Researcher: The starting design is an antibody Fv against guanyl-specific ribonuclease St from Saccharopolyspora erythraea.

Target: EAPCGDTSGFEQVRLADLPPEATDTYELIEKGGPYPYPEDGTVFENREGILPDCAEGYYHEYTVKTPSGDDRGARRFVVGDGGEYFYTEDHYESFRLTIVN

Starting design: VH: EVQLLESGGGLVQPGGSLRLSCAASGFTVSNFVMSWVRQAPGKGLEWVSSILGRRGKIYYADSVKGRFTISRDNSKNTLYLQMNSLRAEDTAVYYCARVPQEGDLSPDNEVVWGQGTTVTVSS VL: QAVLTQPASLSASPGASASLTCTLRSGVNVGLHWIYWYQQKPGSPPQYLLRYYSDSVKQQGSGVPSRFSGSKDASANAGILLISGLQSEDEADYYCMIWYNNRDVFGGGTKLTVL

How does it sit?

Modeller: All structures and binding outcomes here are computed, not measured. Numbering is sequential along each chain; binder residues are marked heavy or light, and the rest are the target's.

The Fv mostly covers acidic loops. Heavy E102, in CDR-H3, hydrogen-bonds to the backbone of E45, N46 and R47, while light W99 rests against E45 and R47, and light D104 forms a salt bridge with R47. CDR-H2 reaches E1, E48 and E93, CDR-L1 meets E56, and CDR-L2 lies along P38 to V43.

Researcher: True or false: light L32Y boosts affinity.

Modeller: False; predicted affinity stays level. In CDR-L1, tyrosine keeps leucine's contacts with E56 and G57 and also reaches V43, but light Y36 loses its hydrogen bond to R47. The starting design remains the parent.

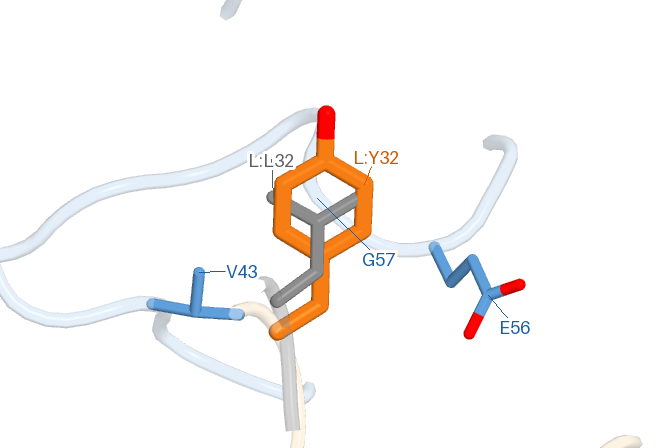
Light L32Y beside target V43, E56 and G57, with the old side chain gray, the new orange and target residues blue. Only one of the repeated predictions is pictured each time, with dashes for its possible hydrogen bonds; a bond that most other predictions lack is treated as absent in the text.

Researcher: Label heavy E102D + light W99Y as gain, loss or neutral.

Modeller: Probably a predicted loss. Both smaller side chains keep their predecessors' contacts around F44 to R47. Some contacts shift elsewhere, but nothing clearly explains the result.

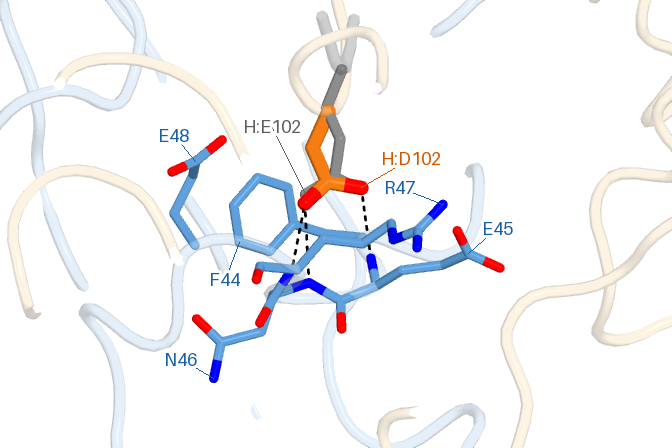
Heavy E102D with target F44 through E48.

Researcher: Suppose someone swaps in heavy R54E + light W99E. Is that an upgrade?

Modeller: No, a large predicted downgrade. In the parent, heavy R54 forms a salt bridge with E93 and light W99 lies against E45 and R47. The mutant cannot be placed reliably, plausibly because its new carboxylates repel the target's.

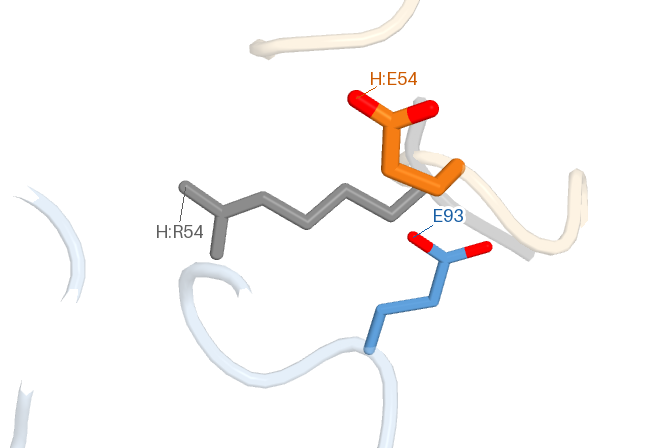
Heavy R54E near target E93, with the old binder overlaid on the new pose.

Researcher: Does heavy R54Y + light Y53L tend to improve or spoil binding?

Modeller: It is predicted to spoil it. Heavy Y54 trades the E93 salt bridge for wider contact with E48, I50 and H91. Light L53 keeps T42 but loses tyrosine's packing and backbone hydrogen bond at V43, and heavy E102 lets go of R47. Those losses may outweigh the additions.

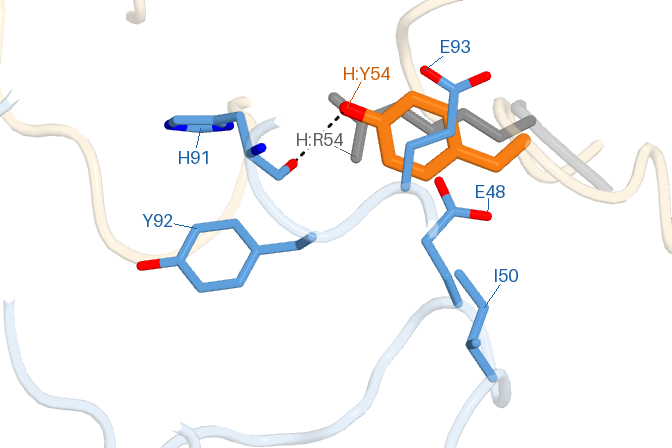
Heavy R54Y among target E48, I50, H91 and E93.

Researcher: Does heavy R54N bind less well than the parent?

Modeller: No, about as well in the prediction. Asparagine replaces the E93 salt bridge with a hydrogen bond, suggesting that this CDR-H2 position can do without a positive charge.

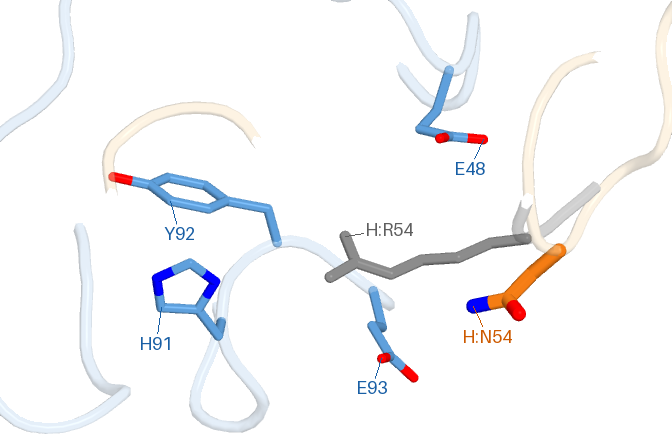
Heavy R54N with target E48, H91, Y92 and E93.

Researcher: True or false: heavy L105N + light V57H raises affinity.

Modeller: False; predicted affinity falls sharply, leaving no dependable pose. The parent's heavy L105 touches E39, and light V57 touches P38, E39 and T42. Polar replacements may disrupt that shared patch, though their effects cannot be separated.

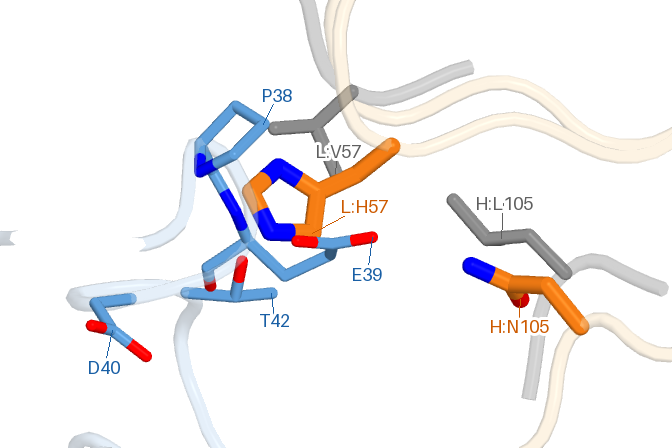
Light V57H + heavy L105N near target P38, E39, D40 and T42.

Researcher: Is light N101R a gain, a loss or neutral?

Modeller: A predicted gain, and this mutant becomes the parent. The CDR-L3 asparagine has no lasting contact, and arginine only grazes E56. Packing explains little; attraction to the acidic surface is a reasonable inference.

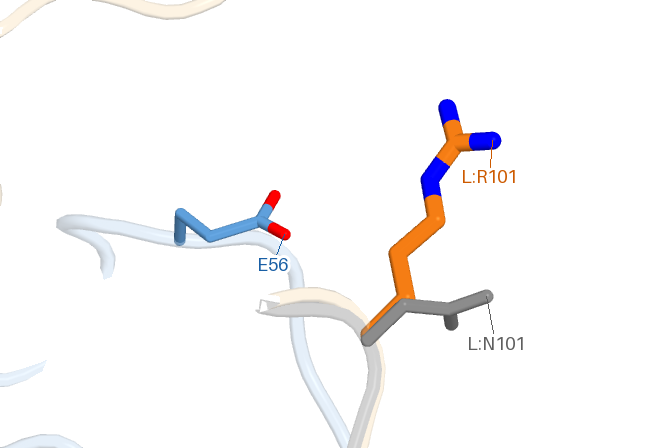
Light N101R beside target E56.

Researcher: Would heavy R54Y + heavy D104H be an upgrade?

Modeller: No, more of a wash as modelled. Tyrosine gives up the E93 salt bridge but lies against E48 and E93, while histidine turns a glancing contact with H91 into packing. These changes may offset each other.

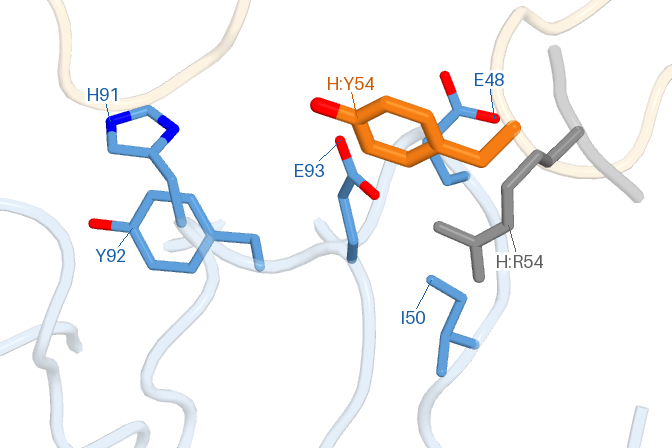
Heavy R54Y with target E48, I50, H91 and E93.

Researcher: Tell me whether heavy D104N + light W99Q improves or spoils binding.

Modeller: It badly spoils predicted binding, and the pose becomes uncertain. Heavy D104 only brushes H91, whereas light W99 covers E45 and R47, so losing the aromatic ring seems the likelier cause, though neither substitution is isolated.

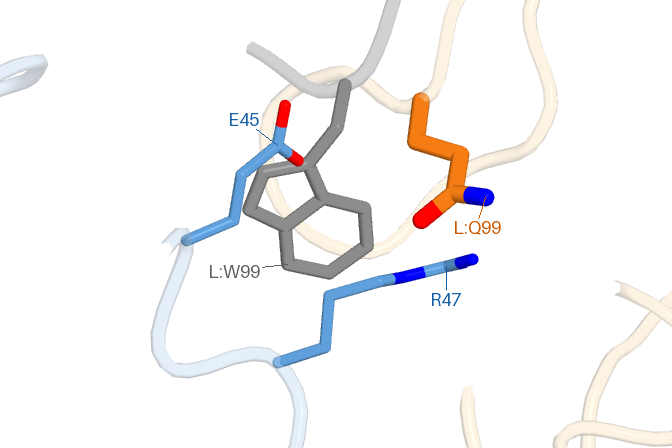
Light W99Q beside target E45 and R47.

Researcher: Does heavy E102K + light H33N bind less well than the parent?

Modeller: Yes, far less well by prediction, with no trustworthy placement. Lysine cannot accept backbone hydrogen bonds as glutamate does, and it may repel R47. Replacing light H33, which contacts E56, could also contribute.

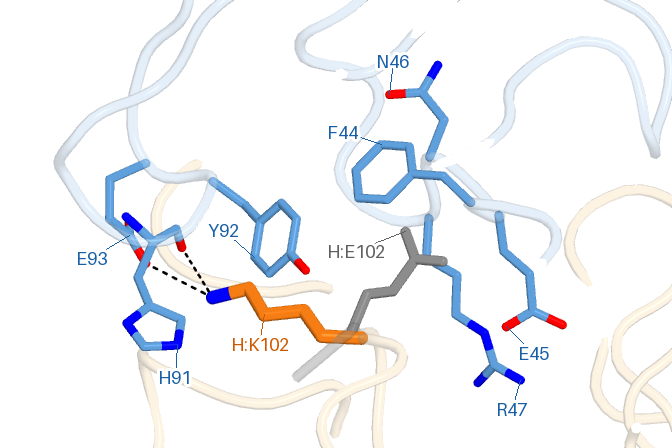
Heavy E102K with target F44 through R47 and H91 through E93.

Researcher: True or false: light L32D boosts affinity.

Modeller: False; computed affinity holds level. Aspartate keeps G57 but drops leucine's contacts with V43 and E56. Since tyrosine is also neutral here, the position appears tolerant.

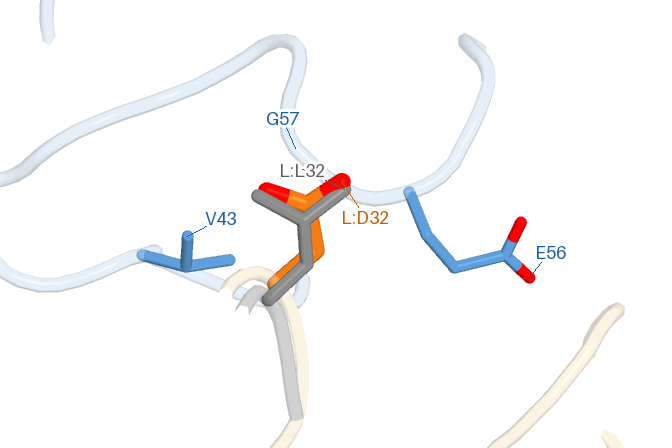
Light L32D near target V43, E56 and G57.

Researcher: Gain, loss or neutral for heavy E102Q?

Modeller: A predicted loss. Glutamine hydrogen-bonds to the backbone of V43 and E45, but no longer to N46 or R47. The shape is similar, so the carboxylate itself probably matters: both its oxygens can accept bonds from backbone NH groups, whereas an amide replaces one with a donor.

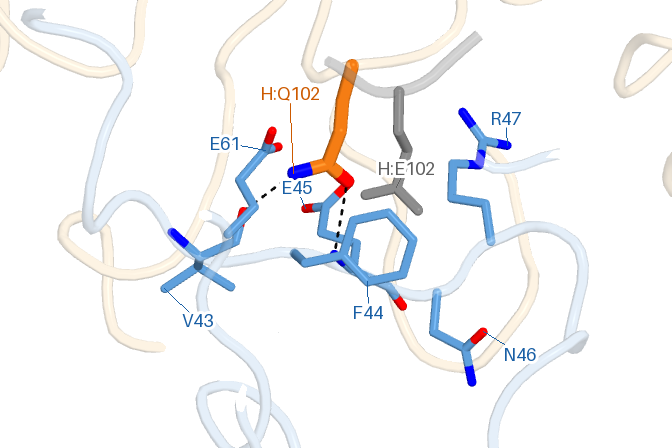
Heavy E102Q with target V43 through R47 and E61.

Researcher: Suppose heavy K57R + heavy E102V goes in. An upgrade?

Modeller: No, a steep predicted downgrade, without a credible pose. Arginine preserves the charge that heavy K57 pairs with E1, but valine's side chain cannot hydrogen-bond to the E45 to R47 backbone. That makes valine the stronger suspect.

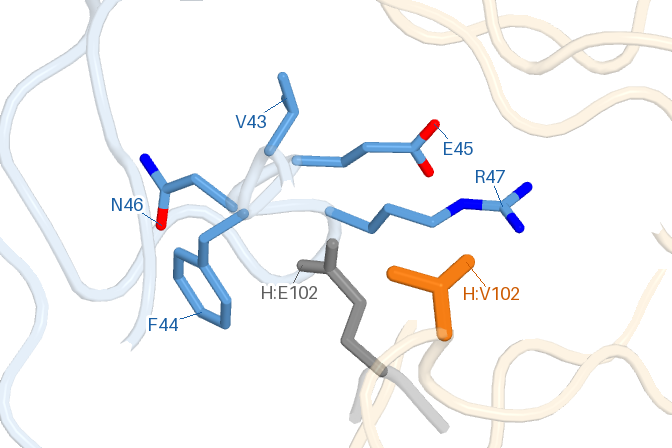
Heavy E102V beside target V43 through R47.

Researcher: Does heavy S106D tend to help or harm binding?

Modeller: Seemingly neither, in the prediction. Neither serine nor aspartate holds a target contact at this CDR-H3 position, which may be why the extra negative charge is tolerated.

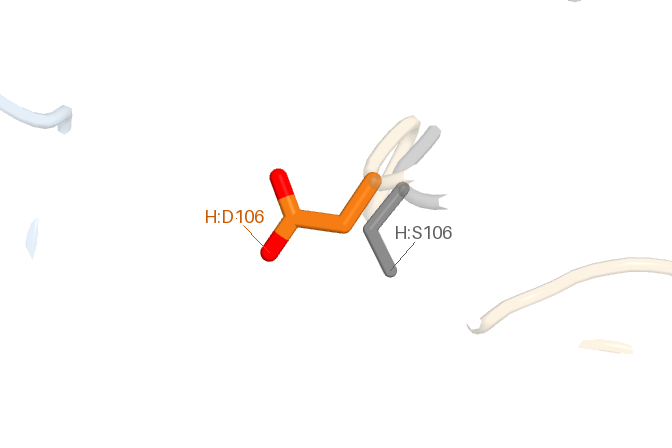
Heavy S106D, with no target residue close enough to draw.

Researcher: Is heavy E102I + heavy D104N a weaker binder than the parent?

Modeller: Yes, it is predicted to be much weaker, and its position on the target is unresolved. Isoleucine removes the carboxylate that holds the loop backbone, probably a greater cost than altering heavy D104's faint contact with H91, though asparagine may share the blame.

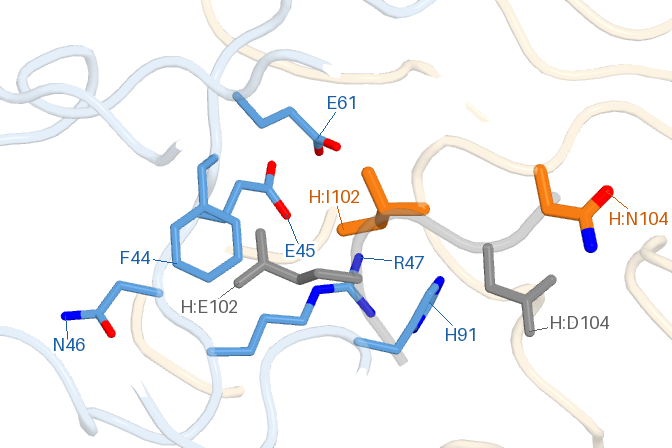
Heavy E102I + heavy D104N with target F44 through R47, E61 and H91.

Researcher: True or false: heavy F32Y + heavy R55S increases affinity.

Modeller: True, predicted affinity rises slightly, and both substitutions join the parent. Heavy position 32 skims E48 with either ring. In CDR-H2, serine exchanges arginine's packing against G49 and I50 for a hydrogen bond to the E48 backbone, which may suit this loop better, though its share is unknown.

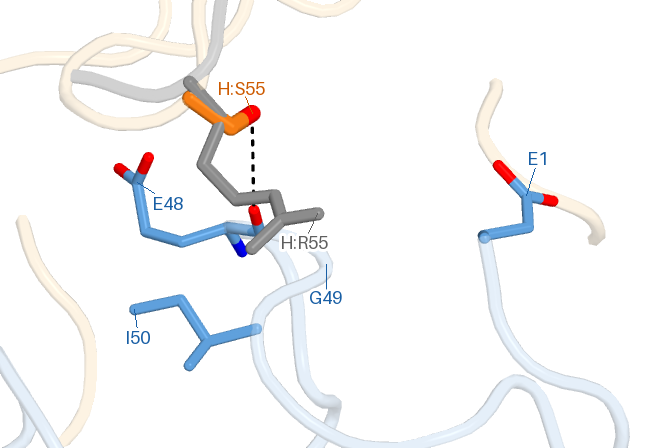
Heavy R55S near target E1, E48, G49 and I50.

Researcher: How would you label heavy N31S + light W99Y: gain, loss or neutral?

Modeller: A predicted gain, and both are kept. Heavy position 31 still only brushes E48, and tyrosine covers E45 and R47 as tryptophan does. The benefit may be indirect: light R101 gains a salt bridge with E56, heavy K57 bonds to the G49 backbone and heavy V99 meets R47, although light Y36 loses its bond to R47. This also hints that heavy E102D is the liability in the earlier pairing with light W99Y, though the parents differ.

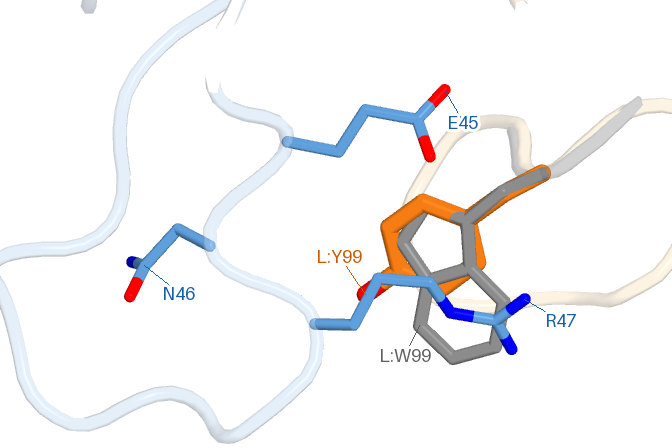
Light W99Y beside target E45, N46 and R47.

Researcher: Which design comes out best overall?

Modeller: The one carrying heavy N31S + F32Y + R55S and light W99Y + N101R. It is predicted to bind far better than the start, with a confidently modelled interface.

Its sequence: VH: EVQLLESGGGLVQPGGSLRLSCAASGFTVSSYVMSWVRQAPGKGLEWVSSILGRSGKIYYADSVKGRFTISRDNSKNTLYLQMNSLRAEDTAVYYCARVPQEGDLSPDNEVVWGQGTTVTVSS VL: QAVLTQPASLSASPGASASLTCTLRSGVNVGLHWIYWYQQKPGSPPQYLLRYYSDSVKQQGSGVPSRFSGSKDASANAGILLISGLQSEDEADYYCMIYYRNRDVFGGGTKLTVL

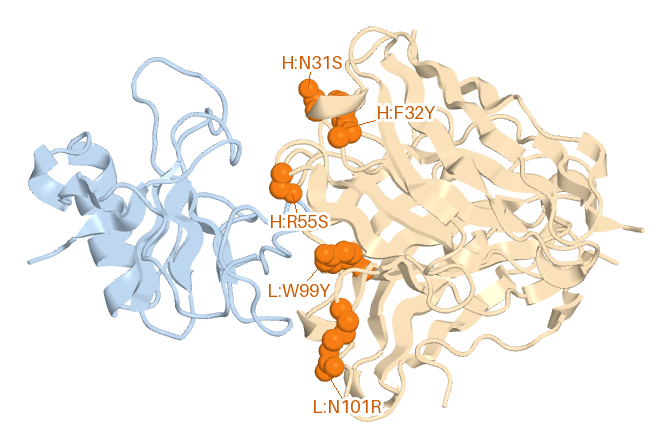
The final complex, with the target pale blue, the binder pale orange and side chains that differ from the start as orange spheres.

Researcher: What does this target want from a binder?

Modeller: The predictions favor a firm hold on the F44 to R47 loop: glutamate at heavy 102 to accept backbone hydrogen bonds, an aromatic ring at light 99 against E45 and R47, and light D104 retained beside R47. Around that core, they favor arginine at light 101 near E56. More tentatively, because the substitutions come in pairs, they favor serine at heavy 55, tyrosine at light 53, and nonpolar side chains at heavy 105 and light 57.

Light 32 and heavy 106 appear permissive, and heavy 54 accepts asparagine. The predictions argue against replacing heavy E102, even with glutamine, against nonaromatic polar residues at light 99, and against making heavy 54 and light 99 acidic together.